The target is ribulose-phosphate 3-epimerase.

Target sequence: MNKFIAPSLLAADFGNLQRDIEMINKSEADWFHIDVMDGVFVPNISFGMPVIKAIKKHAKKTLDVHLMIVDPDRFIEDFKNVGADILTVHYEACPHLHRTIQAIKAQGMKAGVSLNPHTPIAVLEDIITDLDLVLLMSVNPGFGGQSFIENTYKKVEQEQLKALIEFSSSNALIEVDGGVTDENIEKLSKVGVDAFVAGNFVFKSKNPLKTISDLKKLAIG

Starting nanobody, numbered sequentially along the chain: QVQLVESGGGSVQPGESLRLSCQASGRSVSDMYMAWYRQAPGKQRELVARIYGTGYTKYGDSAWGRFTISRDNTRNTVYLQMTSLNVEDTAVYYCNGVGPSEGLPGRIENYWGRGTQVTVSS

Predicted starting complex, target first:
């Protein structure tokens, strides 16, 4: 089973973004994780289209775009045009989720759905076969440095997300965002997580390339 | 040890109805995703009906509009109510349960019953 390391550019040095992108390009990481926050769905604002377009110019790996915004239908084509490869919307922001997922796929992107920590996986039962990715938040969206990692184990093991995917014959991958470190990635991988978002653990380490390599080794087992 | 035992099969004429039962033991049907599959002679096993944890149901093309899956947690049983049967419905019907492995994190177990024969003929 392939395991994907996705460093979060939210934790990068925005004054030296090209340098950090080139570091990720050289690393064993698989995806660039890109968090878009609008200040309404979450209490912070991050960055949008001009920054993502600049990232696309230098990035040589998959752009894994996570939208923490209200009414994301407004921008699906725009995110495709600036280079998103995977576009993930929050269940809680999409009253017409099936329509939103189909619109993402119609643009040629992989479609993902994110769940806030308290939203049960059961909400995905009727849509799981249409998804390429389920993103589990291990922290409240918009807040860095917190961890609900035990809630992630709950969703995968106790609420049986992996069983739901297999039962439905879905191809969806499981991604986790929030609190991923070398201390938990191996267990997360064993319980069925496929993709691992890591921010400060990578960018604040002494040797980010080695940190990414070590995370990859632990995820693969 | 999880076991699934089907019953209610038999021989009927076209247009008639049957109700299949799947009795689970060793684990609650509420702790598994439950389904019915069937396999006709010379054909691959195909999905008939699924029931999810919330009670959401999904049907294979051949079952649409004629069959109903339901679950009784008190009796630990899943049912398949079949109506308007025709000769193409002749098959062995299998109960399926999918859930996490006991004691092995990340492993998913697929449980199957032995099957019950349904024969539809004039």
């Amino acid at each position: 089973m392939n395991k994907f390391i996705a460093p979060s550019l939210l934790a990068a040095d925005f004054g030296n973004l090209q340098r950090d992108i080139e570091m990720i390009n050289k690393s064993e990481a698989d995806w660039f994780h890109i968090d878009v926050m609008d200040g309404v769905f979450v209490p912070n604002i991050s960055f949008g289209m001009p920054v993502i377009k600049a990232i696309k110019k230098h990035a040589k790996k998959t752009l894994d775009v996570h939208l923490m915004i209200v009414d994301p239908d407004r921008f699906i084509e725009d995110f495709k045009n600036v280079g998103a490869d995977i576009l993930t919307v929050h269940y809680e922001a999409c009253p017409h989720l099936h329509r939103t997922i189909q619109a993402i796929k119609a643009q040629g992107m992989k479609a993902g759905v994110s769940l806030n920590p308290h939203t049960p996986i059961a909400v995905l039962e009727d849509i799981i076969t249409d998804l390429d990715l389920v993103l589990l938040m291990s922290v409240n969206p918009g807040f860095g440095g917190q961890s609900f990692i035990e809630n992630t184990y709950k969703k995968v093991e106790q609420e049986q997300l992996k069983a739901l995917i297999e039962f439905s014959s879905s191809n969806a991958l499981i991604e986790v965002d929030g609190g991923v470190t070398d201390e938990n990635i191996e267990k997360l991988s064993k319980v069925g997580v496929d993709a691992f978002v890591a921010g400060n653990f990578v960018f604040k380490s002494k040797n980010p390339l080695k940190t990414i390599s070590d995370l990859k080794k632990l995820a693969i087992g | 040890q999880v076991q699934l035992v089907e019953s209610g099969g038999g021989s009927v004429q076209p247009g008639e109805s049957l109700r299949l039962s799947c009795q689970a033991s060793g684990r609650s049907v509420s702790d598994m995703y439950m389904a019915w599959y069937r396999q006709a002679p010379g054909k691959q096993r195909e999905l008939v009906a699924r029931i999810y944890g919330t009670g959401y149901t999904k049907y294979g093309d051949s079952a649409w509009g004629r069959f109903t899956i339901s679950r009784d947690n008190t009796r630990n049983t899943v049912y398949l109510q079949m109506t308007s049967l025709n000769v193409e419905d002749t098959a062995v019907y299998y109960c399926n349960g999918v859930g996490p492995s006991e004691g092995l994190p990340g492993r998913i177990e697929n449980y199957w019953g032995r099957g019950t024969q349904v024969t539809v003929s004039s």

All structures and outcomes described here are model predictions, and none comes from an experiment.

The first step combines Y56F in the binder's CDR2 with I108Q in CDR3. Y56 rests against the target's acidic E125 and D126, and I108 against its helical residues K162, A163 and E166. Following these mutations, the target is predicted to be bound far worse than by the starting sequence, which stays the parent. No reliable pose emerges. Removing a hydroxyl beside two carboxylates could be costly, as could putting an amide on a partly nonpolar patch, and the step cannot separate the two.

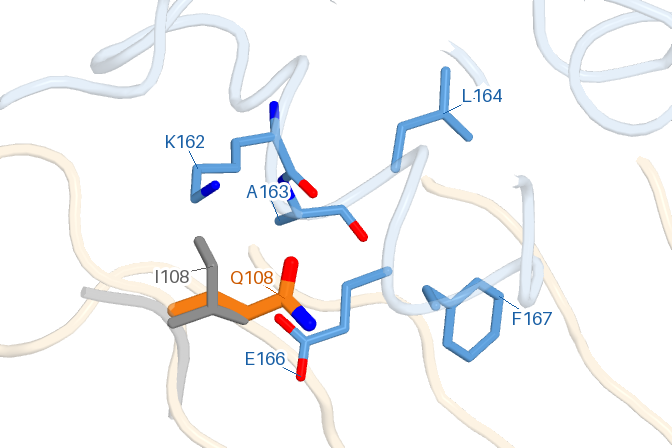
I108Q, laid onto the parent's pose, near target K162, A163, E166 and F167, with the old side chain gray, the new one orange and target residues blue. Throughout, dashed lines are the polar contacts of just the one model drawn; only those that persist from model to model count as bonds in the text.

Next come R107E and I108V in CDR3. R107 has no stable contact with the target, while I108 lies on K162, A163 and E166. Once both are in place, the binder is predicted to bind more tightly, and the variant becomes the parent sequence. V108 keeps the isoleucine's partners, E107 remains free, and the binder's V98 gains contact with target A163. The shorter valine may let the loop settle closer, though the charge reversal could also contribute.

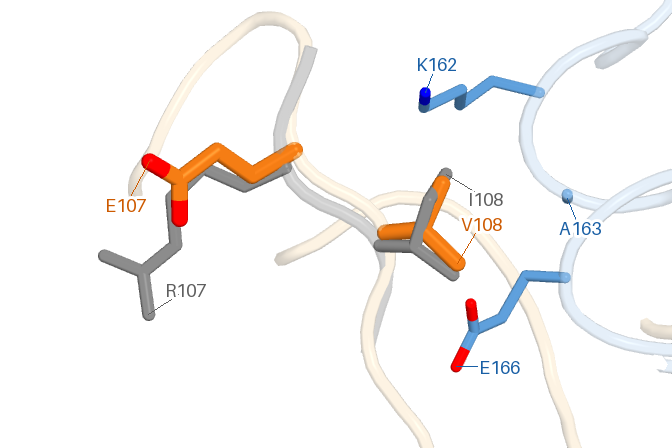
I108V and R107E, with target K162, A163 and E166.

P100S replaces a CDR3 proline that leans on Q160, a loop residue of the target. With this mutation, the binder's predicted grip improves, and the serine is carried forward. S100 still lies against Q160 and adds a backbone hydrogen bond to it, while R27 of the binder's CDR1 now bonds to Q160 too. Serine has the backbone NH that proline lacks, and this, in a small and less rigid residue, probably explains the gain.

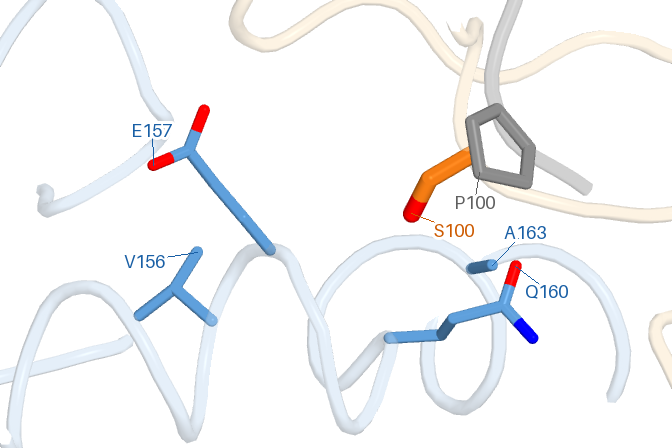
P100S, with target V156, E157, Q160 and A163.

Y52K alters a CDR2 tyrosine that lies across target E125, L164 and F167 and hydrogen-bonds to S168. Following Y52K, the target is expected to be bound far worse than by the parent sequence, and the tyrosine stays. The model finds no convincing pose. Although lysine could pair with E125, its narrow, charged side chain is probably a poor substitute for a ring covering leucine and phenylalanine.

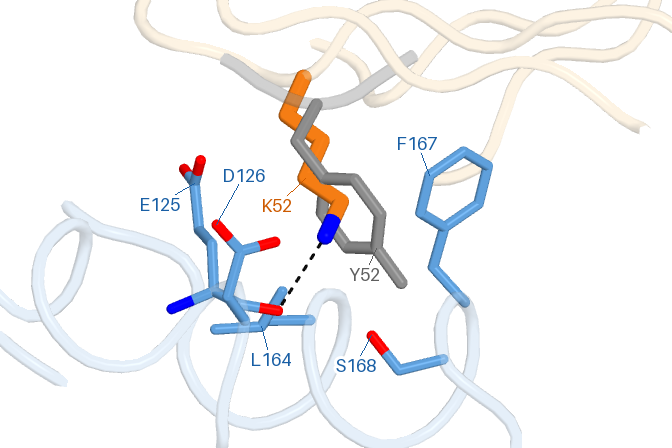
Y52K, with target E125, D126, L164, F167 and S168.

The next step pairs G53L in CDR2 with E109S in CDR3. G53 makes a backbone hydrogen bond to target E125, and E109 has no lasting partner. Once these mutations are made, the binder is predicted to bind more tightly, and both enter the parent sequence. L53 keeps the backbone bond and reaches across to target Q160. The binder's D31 gains a further hydrogen bond to Q160, and Y56 gains one to D126. The leucine plausibly fills space that glycine leaves empty, but a share for S109, which stays off the target, cannot be excluded.

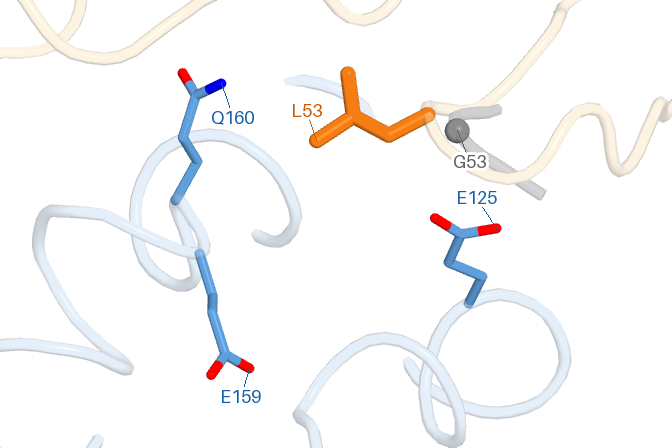
G53L, with target E125, E159 and Q160.

L104S changes a CDR3 leucine that makes no consistent contact with the target. With L104S, the modelled grip is about the same, and the parent sequence is kept. The serine finds no partner either, and the binder's V98 loses its contact with target A163 at no evident cost. Position 104 seems to lie outside the interface.

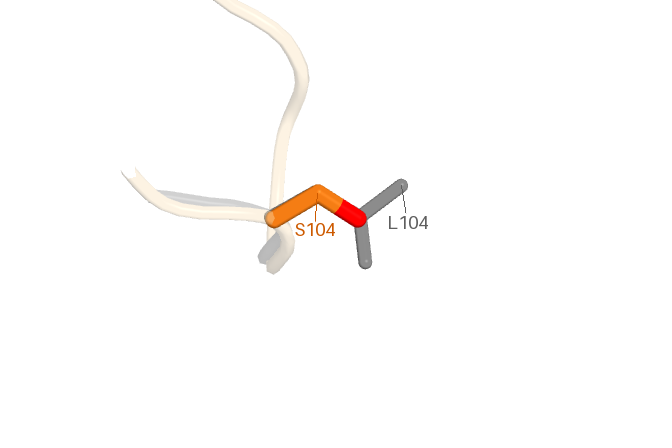
L104S, with no target residue close enough to be drawn.

S30K in CDR1 and G99R in CDR3 add positive charge. S30 is clear of the target, and G99 only grazes its Q160 and A163. Following these mutations, the target is predicted to be bound about as well as by the parent sequence, which stands. K30 stays free and R99 is as marginal as the glycine. The binder's R27 and D31 each give up a hydrogen bond to Q160, so those bonds appear dispensable here.

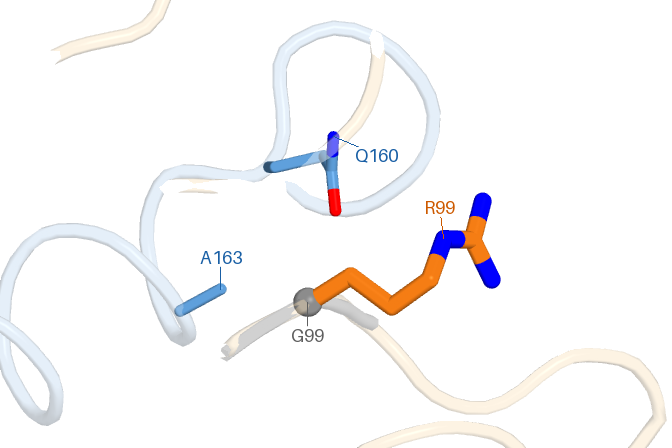
G99R, with target Q160 and A163.

D31G in CDR1 and S100R in CDR3 both concern target Q160. D31 bonds to it through backbone and side chain, and S100 lies against it with a backbone bond. Once both are introduced, the binder is expected to bind more loosely, so neither is retained. G31 keeps only the backbone bond. R100 holds on to Q160 and extends to target E157, bonding to its backbone, but the binder's R27–Q160 and Y56–D126 bonds disappear. The bulky arginine may unsettle the fit, or the flexible glycine may loosen CDR1.

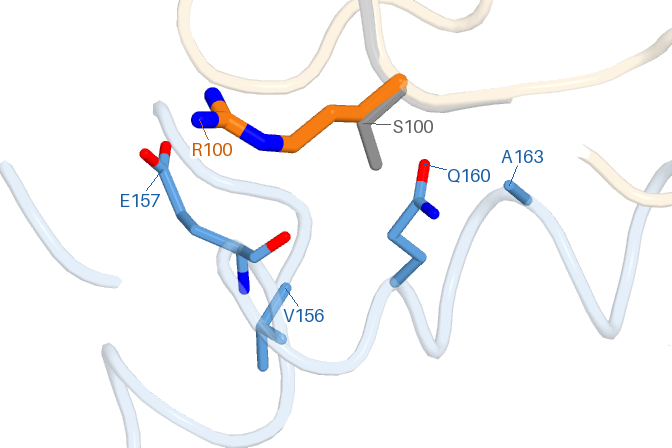
S100R, with target V156, E157, Q160 and A163.

Y52N and K58R both fall in CDR2. Y52 covers target E125, L164 and F167, while K58 just brushes D126 and T129. With this pair, the predicted grip is far weaker, and the parent sequence is unchanged. N52 hydrogen-bonds to E125 and R58 forms a salt bridge with D126, but position 52 no longer reaches L164 or F167. The binder's R50 also loses its bond to the F167 backbone and its contact with S168. The new polar pairs apparently cannot repay the lost nonpolar cover.

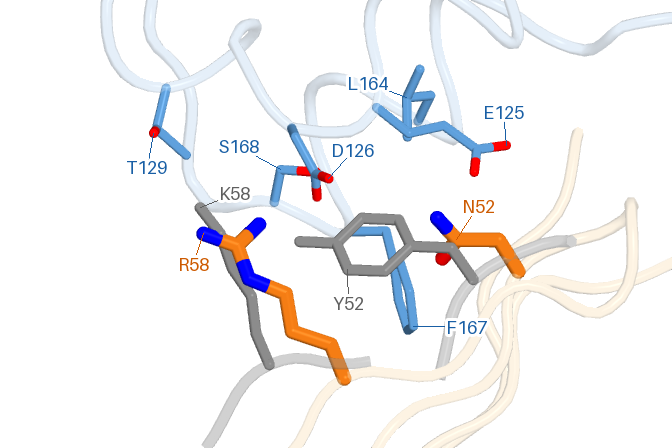
Y52N and K58R, with target E125, D126, T129, L164, F167 and S168.

Y52N is then combined with R27S, which removes the CDR1 arginine bonded to target Q160. Following these mutations, the target is predicted to be bound far worse than by the parent sequence, and both are dropped. S27 makes no regular contact. N52 again engages E125 while leaving L164 and F167, and the binder's R50 suffers the same losses. The repeated pattern points toward position 52, although R27S may add to the damage.

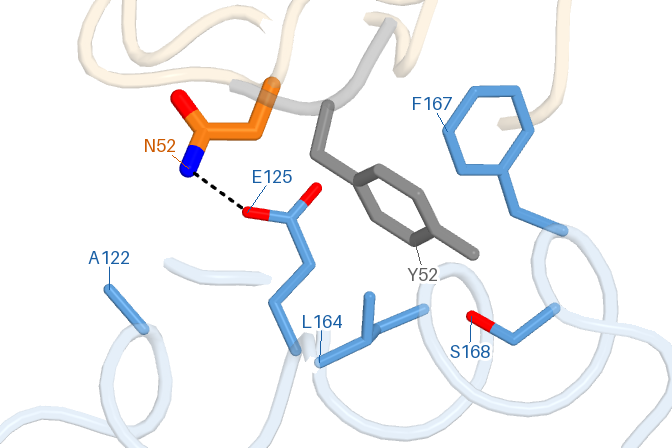
Y52N, with target A122, E125, L164, F167 and S168.

Another step joins Y52N to L53V, shortening the neighbouring leucine that touches target Q160 and bonds to E125 through its backbone. Once both are present, the binder is predicted to bind far more loosely, and the parent sequence remains. V53 loses the backbone bond and scarcely reaches Q160. N52 again contacts only E125, and the binder's R50 trades its bond to the F167 backbone for one to S168. Asparagine is never tested alone, but together with Y52K these variants suggest that the position needs its ring.

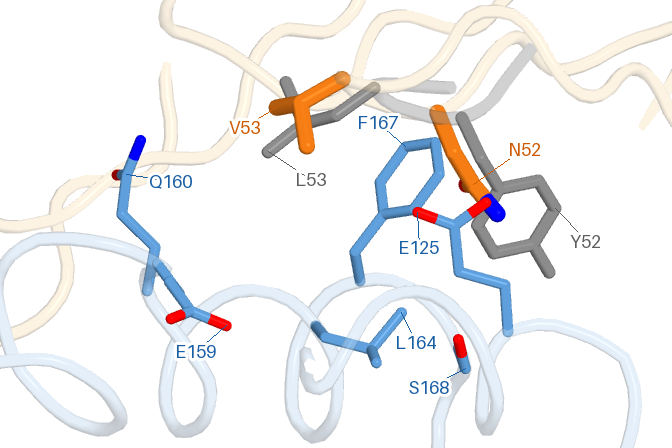
Y52N and L53V, with target E125, Q160, L164 and F167.

S30R and K58S change a CDR1 serine with no regular partner and the CDR2 lysine that skims target D126 and T129. With these mutations, the computed grip is about the same, and they are not carried forward. Neither new residue holds a contact, and the binder's Y56 loses its hydrogen bond to D126. Both positions seem peripheral enough to accept a change of charge.

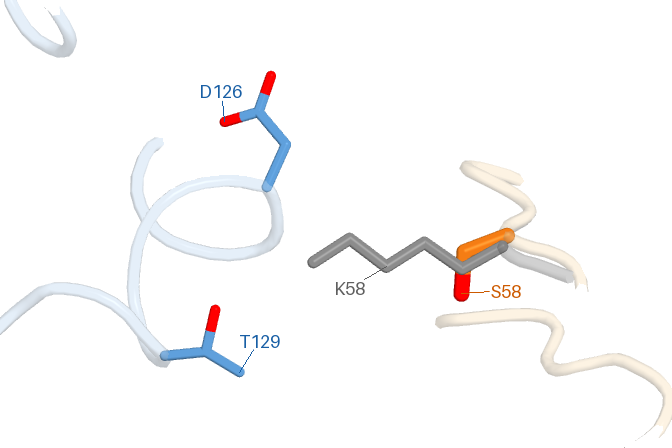
K58S, with target D126 and T129.

Y33F removes the hydroxyl from a CDR1 tyrosine lying on target A163, L164 and F167. It comes with L53G, which strips away the CDR2 side chain touching Q160. Following this pair, the target is expected to be bound far worse than by the parent sequence, which is retained. No pose can be assigned with confidence. Earlier parents dock with glycine at 53, so suspicion falls on Y33F or the combination, though the tyrosine's contacts show no clear role for its hydroxyl.

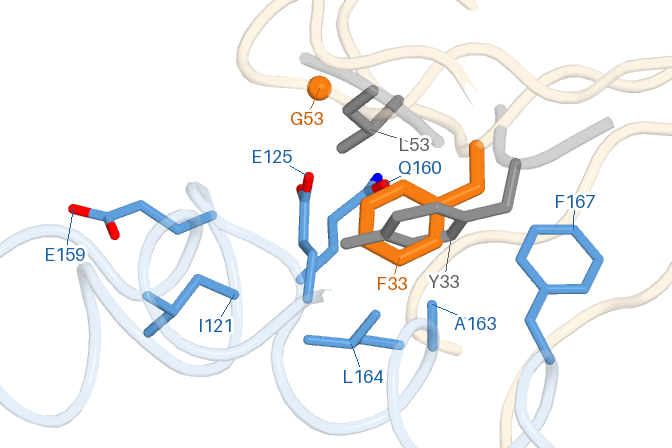
Y33F and L53G, with target E125, Q160, A163, L164 and F167.

S100Y puts an aromatic ring in place of the CDR3 serine that nestles against target Q160. Once it is made, the binder is predicted to bind far more loosely, so the serine stays. Y100 keeps the Q160 interactions, bonds to the backbones of target V156 and K162, and presses on K162 and A163. These added contacts do not explain the decline. The ring may be accommodated only at the price of strain in the loop.

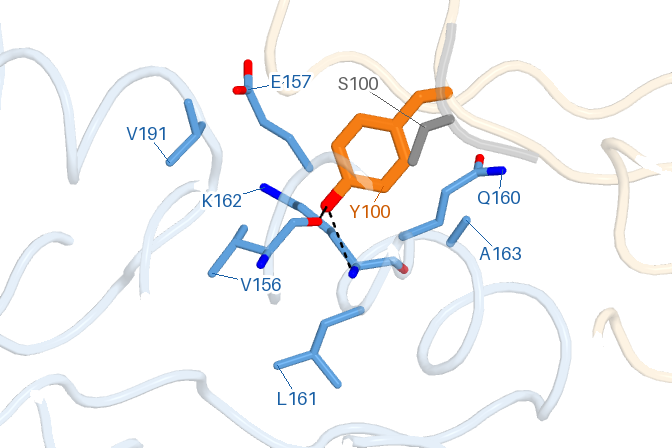
S100Y, with target V156, Q160, K162, A163 and V191.

S100I and V108I enlarge two CDR3 residues, the serine on target Q160 and the valine on K162, A163 and E166. With both, the modelled grip weakens, and the parent sequence is kept. I108 has the valine's partners, and I100 adds contact with A163, while the binder's R27–Q160 bond and R50–S168 contact are lost. The result fits a preference for compact side chains at both sites, without showing which matters more.

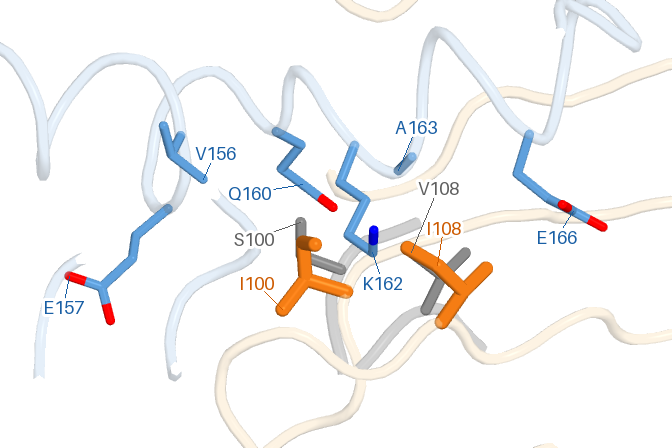
S100I and V108I, with target Q160, K162, A163 and E166.

R27M and R50H replace two binder arginines. R27 in CDR1 bonds to target Q160, and R50 in CDR2 lies along F167 and S168 while bonding to the F167 backbone. Following these mutations, the target is predicted to be bound far worse than by the parent sequence, and both are discarded. M27 has no stable partner, and H50 retains only the contact with F167. Since the R27 bond is lost harmlessly in the S30K and G99R variant, the likelier cause is that histidine is too short to do the work of R50.

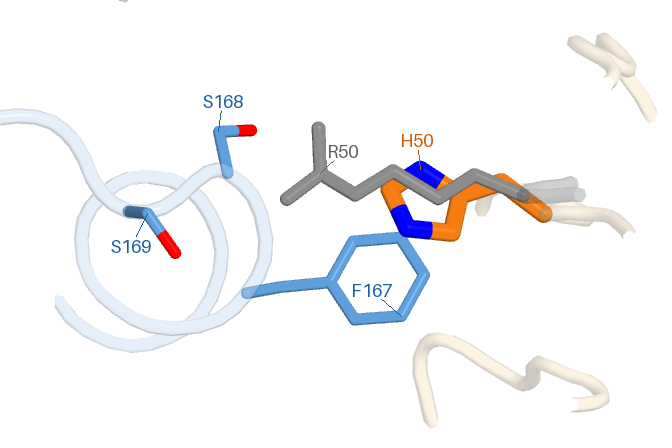
R50H, with target F167, S168 and S169.

The best design overall carries G53L, P100S, R107E, I108V and E109S. It is predicted to bind far better than the starting nanobody, with a confidently modelled interface.

Final sequence: QVQLVESGGGSVQPGESLRLSCQASGRSVSDMYMAWYRQAPGKQRELVARIYLTGYTKYGDSAWGRFTISRDNTRNTVYLQMTSLNVEDTAVYYCNGVGSSEGLPGEVSNYWGRGTQVTVSS

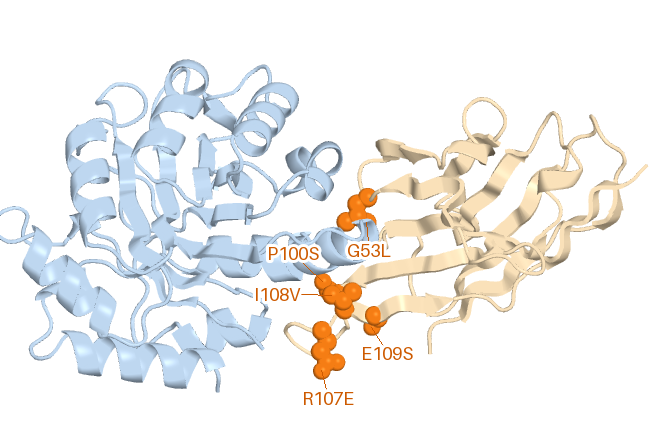
The final complex, with the target pale blue, the binder pale orange and the side chains that differ from the start as orange spheres.

The predictions favor a binder that covers the target's helical patch of A163, L164 and F167 with tyrosines at 33 and 52, supported by A35 and V98, and that keeps R50 to reach the F167 backbone. At the target's acidic edge, they favor retaining T54 on E125 and Y56 on D126. Around target Q160, the preferred residues are a small serine at 100, with its backbone free to bond, and probably leucine at 53 and aspartate at 31. A compact nonpolar valine at 108 appears to suit K162, A163 and E166. Binder positions 30, 58, 99 and 104 look tolerant, but bring no gain in the neutral variants tested. The predictions disfavor replacing the ring at 52 with a polar or charged group, shortening R50, and adding bulk at 100, even where the new side chain makes extra contacts.